# Designing a minibinder for the recombinase XerD

The binder covers a patch of XerD, a site-specific recombinase from Alphaproteobacteria, made up of several helices, a short loop and an extended stretch rich in arginine. It is a 71-residue minibinder that presents two helices to this surface. Every structure and outcome here is a computational prediction, untested by experiment.

Target sequence: MTTSIIPAGSVSPLRQRLIADMTMRRFSAETQRNYLRDVGRLASFLGRSPDTASVEDLRRFQIALQEAGLGVPTMNAIVSALRFFFVHTIDRPDLARKLVRLRYPRSLPDVLSPDEVRRLLCKTACNDGPLGGV

Starting binder: GVTLGDLQQQLDPIAHDAEDMKEEIEEALESDISDEEARELVEEIREFVEHIRYQFDRFERSLARYERQLQ

The two are predicted to dock like this:
């Protein structure tokens, strides 16, 4: 009996582990698909298996995503997927901690932009001193 | 239009992101982290809170659209 054939490249051991980890935590099929896609983005960026990523690779990856014009919500969702992969699938929480979530545009930083400062000052001036509040 | 399935799918990542942060805090509690590491963790928690707020705001908008469809 010699007909046992396993298709080459159909599912890598690493991808199978990631799927198992998500399944054990009852991730929906849609969330699993999104996480697989997002880990796949890292693999494509590296040109090699995503478990070989270094801290510098992750930094360059996040910069590349920003330069490609991805919005903050999308970039932060990718961070969620990669953090799960690094923590649960390959046991590299040190790498997960190096991923940066971006601040959302509607969260004010400690420093206002020049346009925001100008608008605040214009509001005060636009209240026109002699009749302000009156 | 917006379905209950859409609402469920929007909640899914919220639940997983919250569990991820909880697990990170549990690990920190087990690890006797330094003050510097604690300050870094606080910054990560603040970023997490902003991320969760965005996700819930999106969910609330979808919920409002679903409610309008029921009228």
């Amino acid at each position: 009996m010699t007909t046992s054939i396993i298709p080459a490249g159909s599912v890598s051991p690493l991808r199978q582990r990631l799927i198992a980890d998500m399944t054990m935590r009852r991730f929906s099929a849609e969330t699993q698909r999104n996480y697989l896609r997002d880990v796949g983005r890292l693999a494509s960026f590296l040109g090699r298996s995503p478990d070989t990523a270094s801290v510098e690779d992750l930094r360059r990856f996040q910069i590349a995503l920003q330069e490609a014009g991805l919005g903050v919500p999308t970039m932060n969702a990718i961070v969620s997927a990669l953090r799960f992969f690094f923590v649960h699938t390959i046991d590299r929480p040190d790498l997960a901690r190096k991923l940066v979530r971006l601040r959302y545009p509607r969260s004010l930083p400690d420093v206002l932009s020049p346009d925001e400062v100008r608008r605040l000052l214009c509001k005060t001036a636009c209240n026109d001193g002699p009749l302000g509040g009156v | 239009g917006v379905t209950l399935g859409d609402l469920q799918q929007q909640l899914d990542p919220i639940a997983h992101d919250a569990e991820d942060m909880k697990e990170e805090i549990e690990e920190a509690l087990e690890s006797d982290i330094s003050d510097e590491e604690a300050r870094e963790l606080v910054e990560e928690i603040r970023e997490f809170v902003e991320h969760i707020r965005y996700q819930f705001d999106r969910f609330e908008r979808s919920l409002a659209r679903y409610e309008r469809q029921l009228q």

Replacements are always in the binder. Each design is made from, and compared with, the best so far, called the working design.

## H51V

Q: His51, in the binder's second helix, packs against the target's Asn76, Arg101 and Tyr104 and hydrogen-bonds to that tyrosine. Is H51V likely to strengthen binding?

A: No, it probably weakens it greatly. The variant has no reliable placement on the target. Valine is shorter and cannot make the hydrogen bond, which may explain the loss. His51 stays.

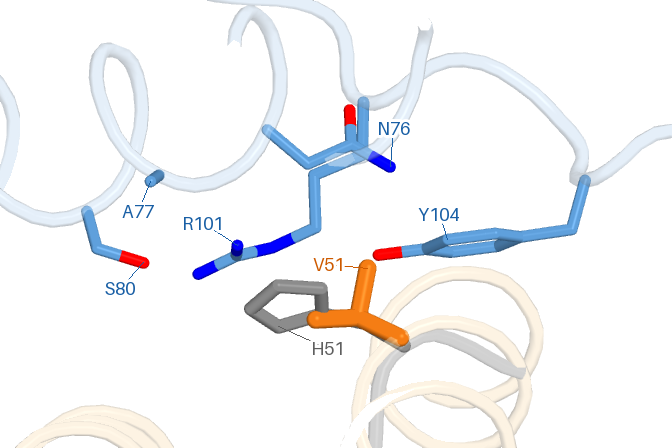
H51V overlaid on the earlier pose near target Asn76, Arg101 and Tyr104, with the old side chain gray, the new one orange and target residues blue. Each close-up shows one of several predicted models, with close polar atoms joined by dashes; the description keeps to bonds found in a majority of the models.

## H16V and E47W

Q: His16, in the first helix, rests on the target's Phe27, and Glu47, in the second, on its Arg101. True or false: H16V with E47W changes predicted binding very little?

A: False; predicted binding deteriorates, and the pose becomes uncertain. Valine may fill too little space or tryptophan too much, but their effects cannot be separated. Neither is kept.

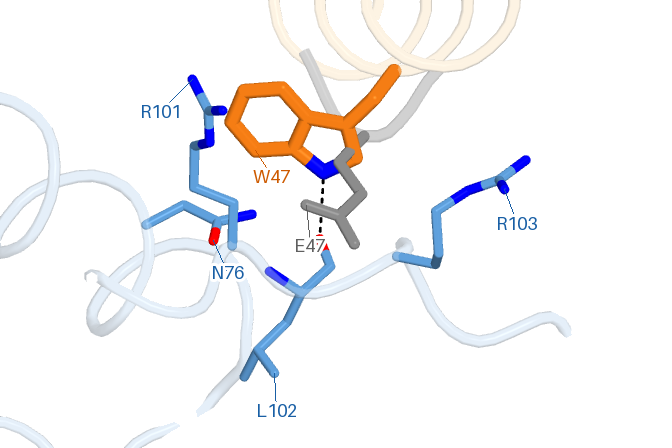
E47W beside target Asn76, Arg101, Leu102 and Arg103.

## E44D

Q: Glu44, in the second helix, only grazes the target's Arg97. What does E44D do to complex formation?

A: Complex formation is predicted to be disfavoured, with no dependable pose. So faint a contact does not explain this, though aspartate generally suits helices less well than glutamate. Glu44 stays.

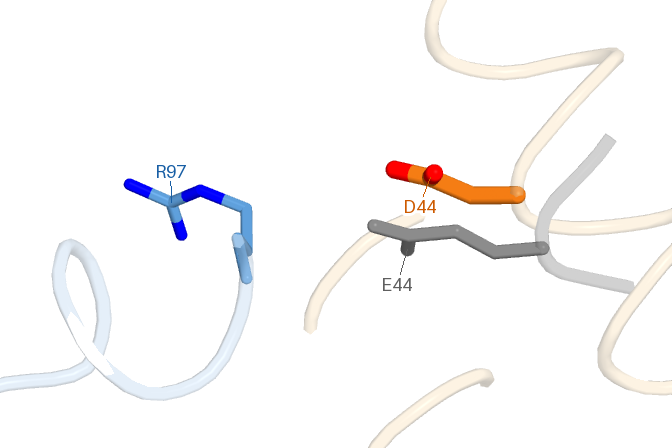
E44D beside target Arg97.

## D12N

Q: Asp12, in the first helix, hydrogen-bonds to the target's Ser28 and Thr31. How does D12N rate as a modification?

A: Very harmful, most likely, and it is dropped. No convincing complex emerges. Asparagine is about the same size but neutral, suggesting that these two hydroxyl groups favour a charged acceptor.

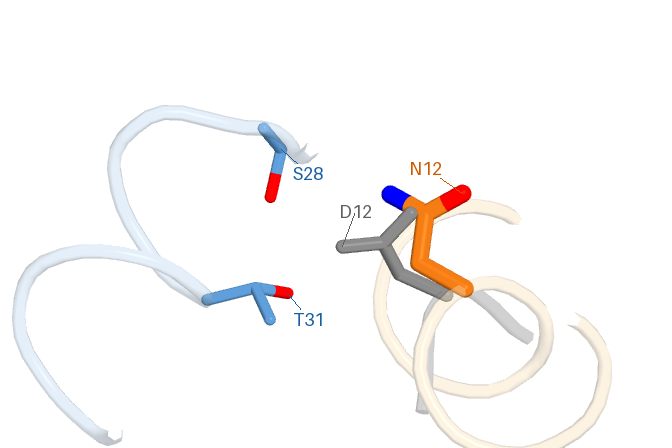
D12N beside target Ser28 and Thr31.

## H51F

Q: His51 lies against the target's Asn76, Arg101 and Tyr104, hydrogen-bonding to the last. How should H51F rank against the working design?

A: Far below it in predicted binding, with no settled pose. Phenylalanine offers a ring but no polar atoms, so a flat side chain alone seems insufficient. His51 stays.

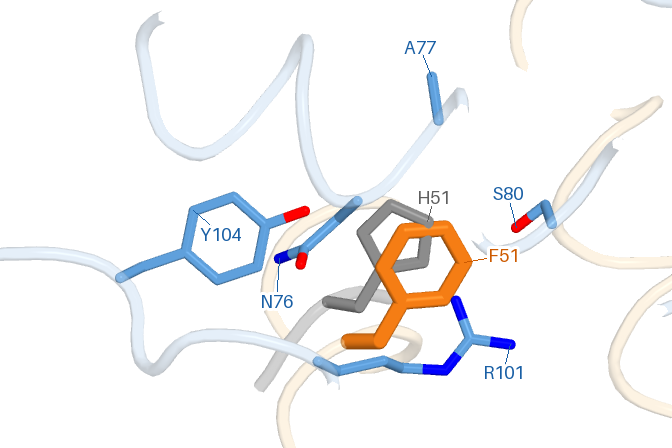
H51F among target Asn76, Ser80, Arg101 and Tyr104.

## Q8E

Q: Gln8, in the first helix, makes no lasting contact with the target. In short, what is the expected effect of Q8E?

A: Essentially none. Glutamate finds no steady partner either, so its charge presumably has little to act on. The working design is unchanged.

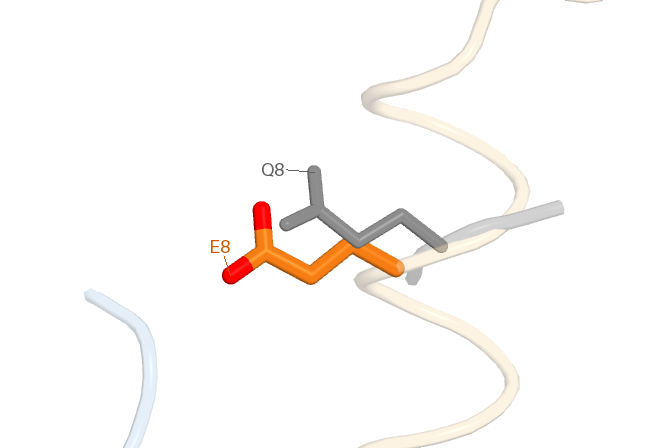
Q8E, with no target residue close enough to draw.

## E24N

Q: Glu24, in the first helix, forms a salt bridge with the target's Arg83. Is E24N likely to strengthen binding?

A: No, it is probably neutral. Asn24 hydrogen-bonds to the same arginine, and the binder's Asp12 gains packing on target Thr31. The charge at position 24 appears dispensable, but the replacement is not adopted.

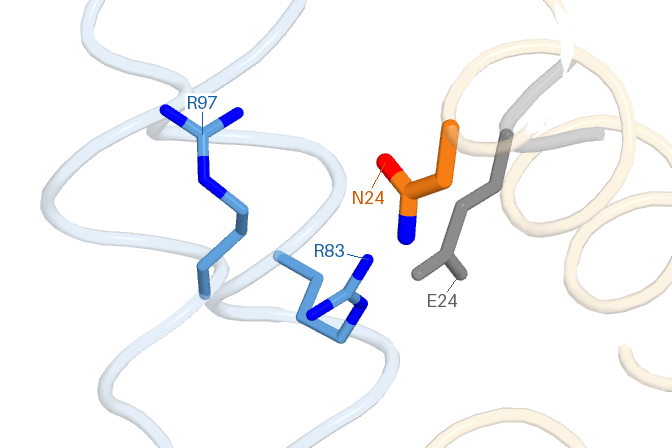
E24N beside target Arg83 and Arg97.

## D20E and Y54F

Q: Asp20, in the first helix, forms a salt bridge with the target's Arg83, while Tyr54, in the second, packs on its Pro73 and Tyr104. True or false: D20E with Y54F changes predicted binding very little?

A: False; predicted binding deteriorates sharply, leaving no trustworthy pose. Both replacements look conservative, yet the longer acid could misplace the salt bridge, or the lost hydroxyl could matter. Either or both may be responsible, and neither is kept.

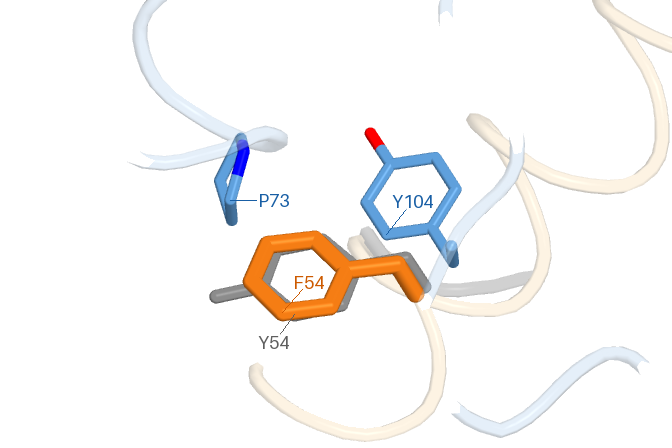
Y54F overlaid on the earlier pose beside target Pro73 and Tyr104.

## D12E

Q: Asp12 accepts hydrogen bonds from the target's Ser28 and Thr31. What does D12E do to complex formation?

A: It is predicted to leave it about the same. Glu12 retains both bonds, packs on Ser28 and bonds to its backbone, while the binder's Glu24 gains packing on target Arg97. Set beside D12N, this suggests that charge matters more than length here. Asp12 stays.

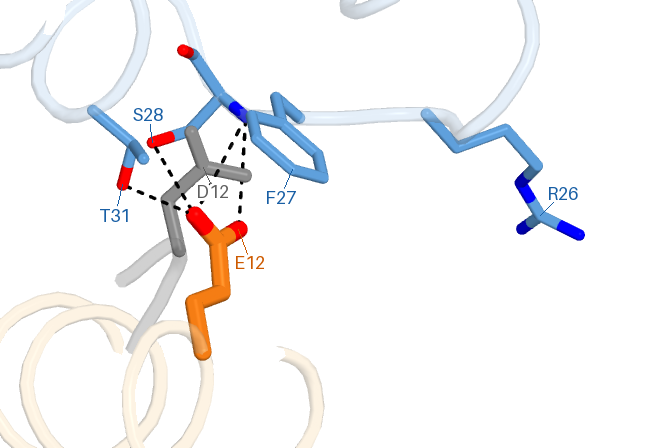
D12E beside target Phe27, Ser28 and Thr31.

## E24Y

Q: Glu24 pairs with the charge of the target's Arg83. How does E24Y rate as a modification?

A: Neutral, most likely. Tyr24 gives up the salt bridge and packs on target Arg97. The binder's Asp12 gains packing on target Thr31, and its His16 packs on target Tyr35 and hydrogen-bonds to the backbone of target Ser80. Position 24 again looks tolerant, and Glu24 stays.

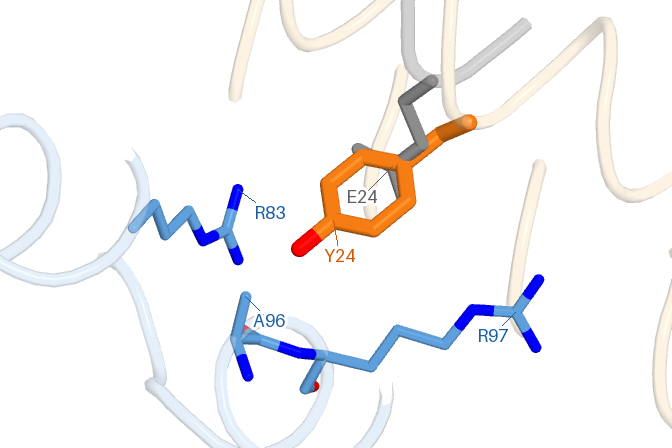
E24Y near target Arg83, Ala96 and Arg97.

## Q9S

Q: Gln9, in the first helix, packs against the target's Glu30. How should Q9S rank against the working design?

A: Above it in predicted binding, so this becomes the working design. Ser9 still packs on Glu30, hydrogen-bonds to it and to target Ser28, and bonds through its own backbone to target Thr31. The pose shifts, and the binder's Asp12 now packs on target Phe27 and Thr31.

A small polar side chain probably lets the helix settle closer. That seems to outweigh two costs: the binder's Glu23 loses its hydrogen bond to target His88, and its Asp6 nears the like charge of Glu30.

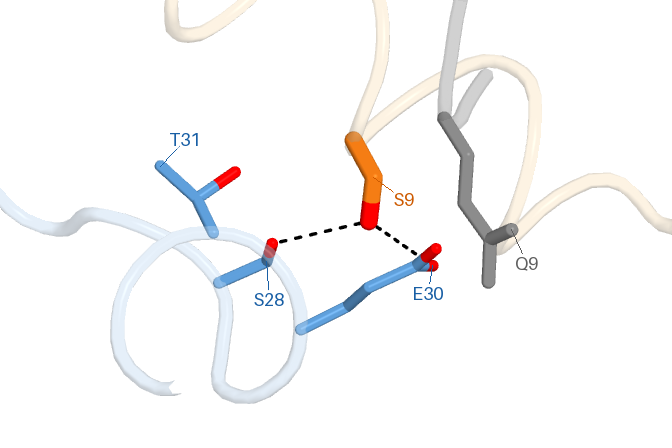
Q9S beside target Ser28, Glu30 and Thr31.

## H51F with Ser9 in place

Q: His51 still packs on the target's Asn76, Arg101 and Tyr104, with its hydrogen bond to Tyr104. Briefly, what is the expected effect of H51F now?

A: It is expected to diminish binding greatly, again without a reliable pose. Ser9 apparently cannot compensate for losing the polar ring. His51 stays.

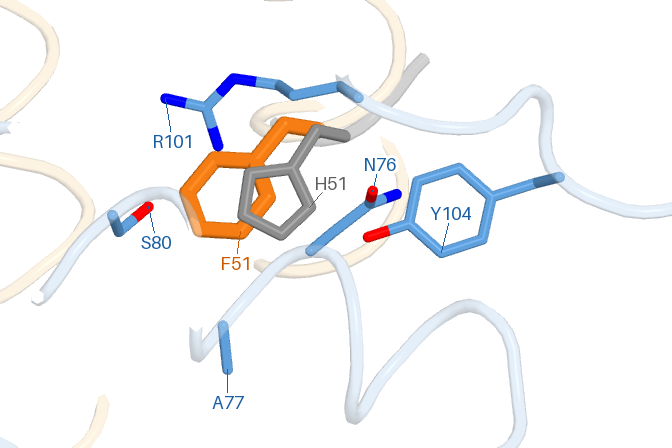
H51F near target Asn76, Ala77, Arg101 and Tyr104.

## E27L

Q: In the working design, Glu27 of the first helix forms a salt bridge with the target's Arg97. Is E27L likely to strengthen binding?

A: No, it probably weakens it. The pose shifts and Leu27 only brushes the arginine, so the hydrophobic side chain seems to offer little in exchange for the charge pair. Glu27 stays.

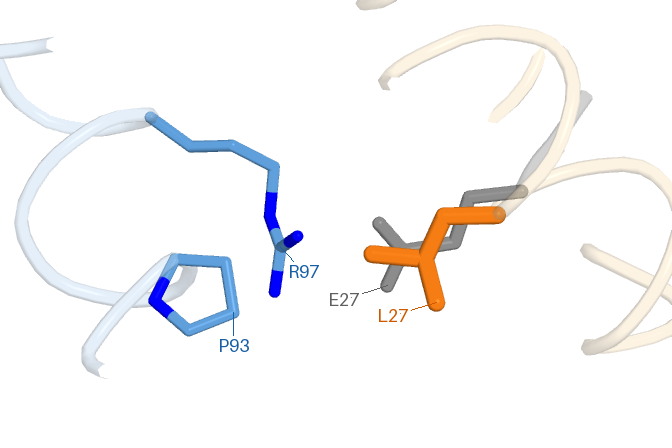
E27L near target Pro93 and Arg97.

## Y54E

Q: Tyr54 rests on the target's Pro73 and Tyr104. True or false: Y54E changes predicted binding very little?

A: False; predicted binding falls steeply, and the pose is unresolved. Proline and tyrosine rings make good partners for an aromatic face, which glutamate lacks. That is the likely cause, although Y54F, tried only alongside D20E, leaves open whether the hydroxyl also matters. Tyr54 stays.

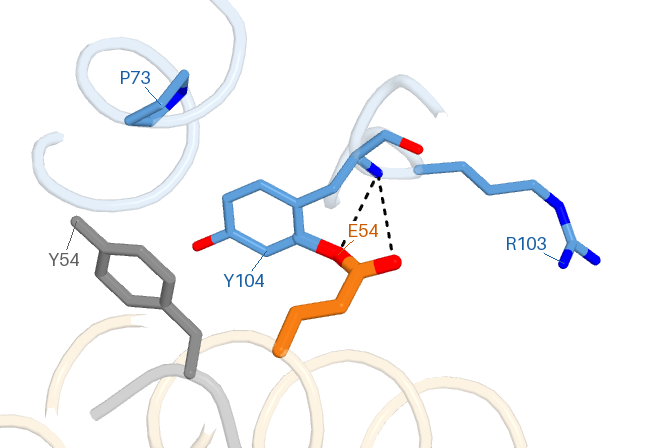
Y54E beside target Pro73, Arg103 and Tyr104.

## H51E

Q: His51 sits among the target's Asn76, Arg101 and Tyr104 and hydrogen-bonds to the tyrosine. What does H51E do to complex formation?

A: Complex formation is predicted to be strongly disfavoured, with no credible pose despite the nearby arginine. Taken with valine and phenylalanine, glutamate suggests that the site needs histidine's combination of a compact ring and hydrogen bonding. His51 stays.

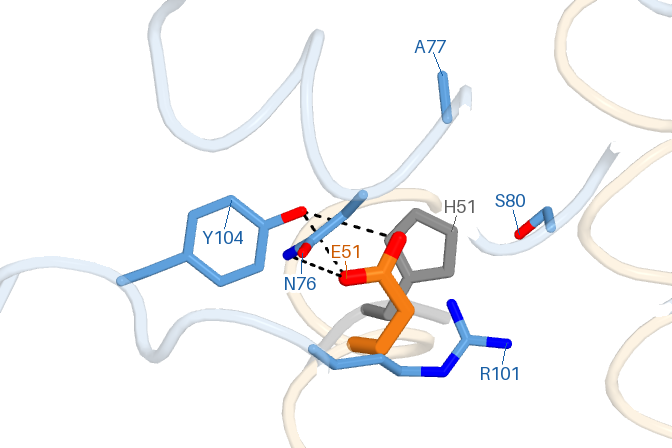
H51E among target Asn76, Ser80, Arg101 and Tyr104.

## D12N with Ser9 in place

Q: Asp12 now packs on the target's Phe27 and Thr31 and hydrogen-bonds to Ser28, its backbone and Thr31. How does D12N rate here?

A: Very harmful, most likely, and the placement is again uncertain. A backbone amide and two hydroxyls can all donate hydrogen bonds, which plausibly explains why either acid serves and the neutral amide does not. Asp12 stays.

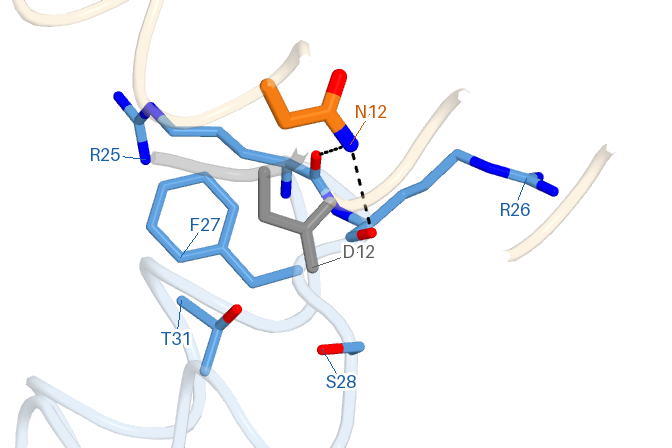
D12N near target Arg26, Phe27, Ser28 and Thr31.

## P13L

Q: Pro13, in the first helix, lightly touches the target's Thr31 and Tyr35. How should P13L rank against the working design?

A: Far below it in predicted binding, with no dependable pose. The slight contacts do not account for this. Leucine may crowd the interface, or proline may shape the helix in a useful way. Pro13 stays.

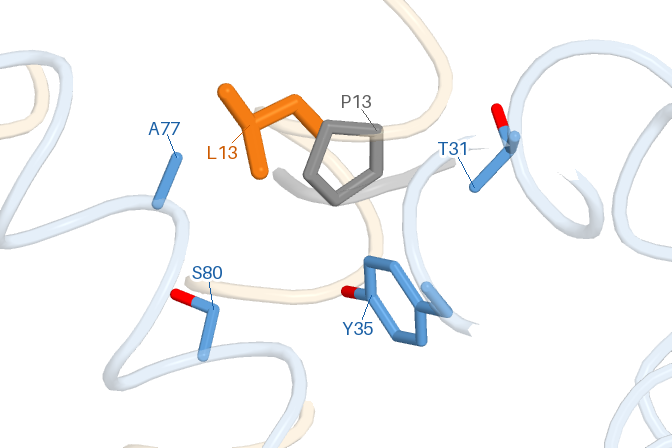
P13L near target Thr31, Tyr35, Ala77 and Ser80.

## E47S

Q: In the working design, Glu47 packs against the target's Arg103. In short, what is the expected effect of E47S?

A: It is expected to enhance binding greatly, and it joins Ser9 in the working design. Ser47 packs on target Arg101 and hydrogen-bonds to its backbone. The binder's Asp20 gains a salt bridge to Arg101, its Arg46 packs on Arg103, and its His51 reaches target Pro73. A short side chain probably lets the second helix approach the target's backbone, a reading compatible with the earlier setback involving bulky tryptophan.

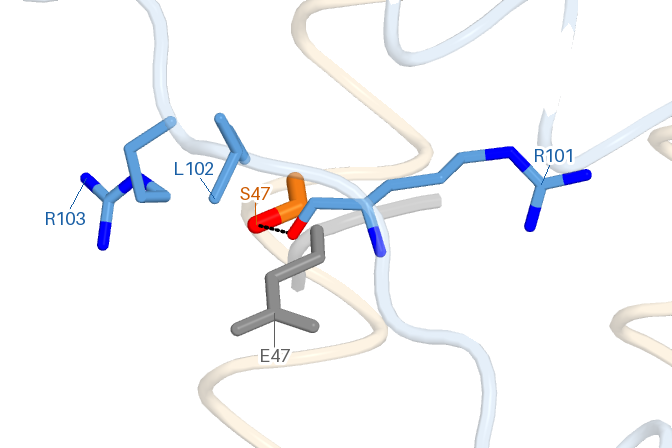
E47S beside target Arg101, Leu102 and Arg103.

## H16W and E44Q

Q: His16 now packs on the target's Tyr35, Ser80 and Phe84 and hydrogen-bonds to the Ser80 backbone, while Glu44 forms a salt bridge with target Arg101. Are H16W and E44Q together likely to strengthen binding?

A: Yes, likely, and both are kept. Trp16 preserves the histidine's contacts and extends to target Arg83, Val87 and His88. Gln44 trades the salt bridge for packing on target Val100 and a hydrogen bond to the Arg101 backbone. The binder's Gln8 also gains packing on target Ser28, and its Glu19 a salt bridge to target Arg25.

The larger ring may fill a partly hydrophobic surface better, and glutamine retains the reach that aspartate lacked, but neither replacement can be credited alone.

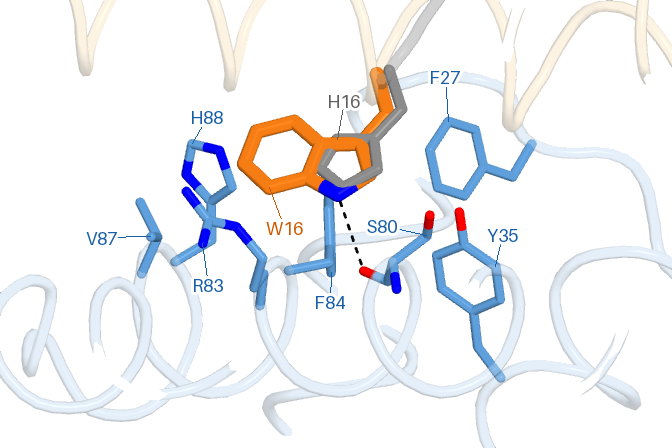
H16W among target Tyr35, Ser80, Arg83, Phe84, Val87 and His88.

## What this target wants from a binder

The best design carries Q9S, H16W, E44Q and E47S. It is predicted to bind far better than the starting binder, with a confidently modelled interface.

Final binder: GVTLGDLQSQLDPIAWDAEDMKEEIEEALESDISDEEARELVEQIRSFVEHIRYQFDRFERSLARYERQLQ

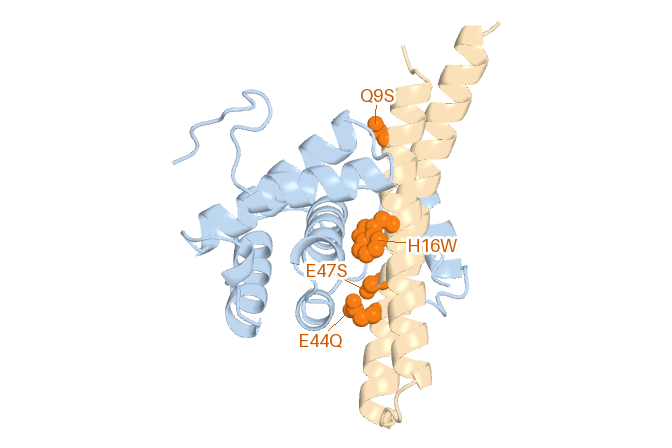
The final complex, with the target pale blue, the binder pale orange and side chains that differ from the start as orange spheres.

On the binder's first helix, the predictions favour serine at 9 and an acid at 12, forming hydrogen bonds around the target's Ser28 and Thr31. They favour keeping Pro13, an acid at 27, and Asp20, which pairs with target Arg83 and Arg101. Tryptophan at 16 covers the patch around target Phe84, though its support comes only jointly with Gln44. Positions 8 and 24 tolerate the replacements tried.

On the second helix, the predictions favour a small polar residue at 47, bonding to the target's backbone at Arg101 and Arg103, with Gln44 alongside. The binder's Glu43 and Glu50 supply salt bridges to Arg103, while its His51 and Tyr54 pack on target Pro73 and Tyr104.

The predictions argue against removing the charge at 12, replacing His51, putting leucine at 13 or 27, aspartate at 44 or glutamate at 54, and against the pairs H16V with E47W and D20E with Y54F. Although this surface is rich in arginine, the modelled gains come with close packing and well-placed hydrogen bonds, and none from adding acidic residues.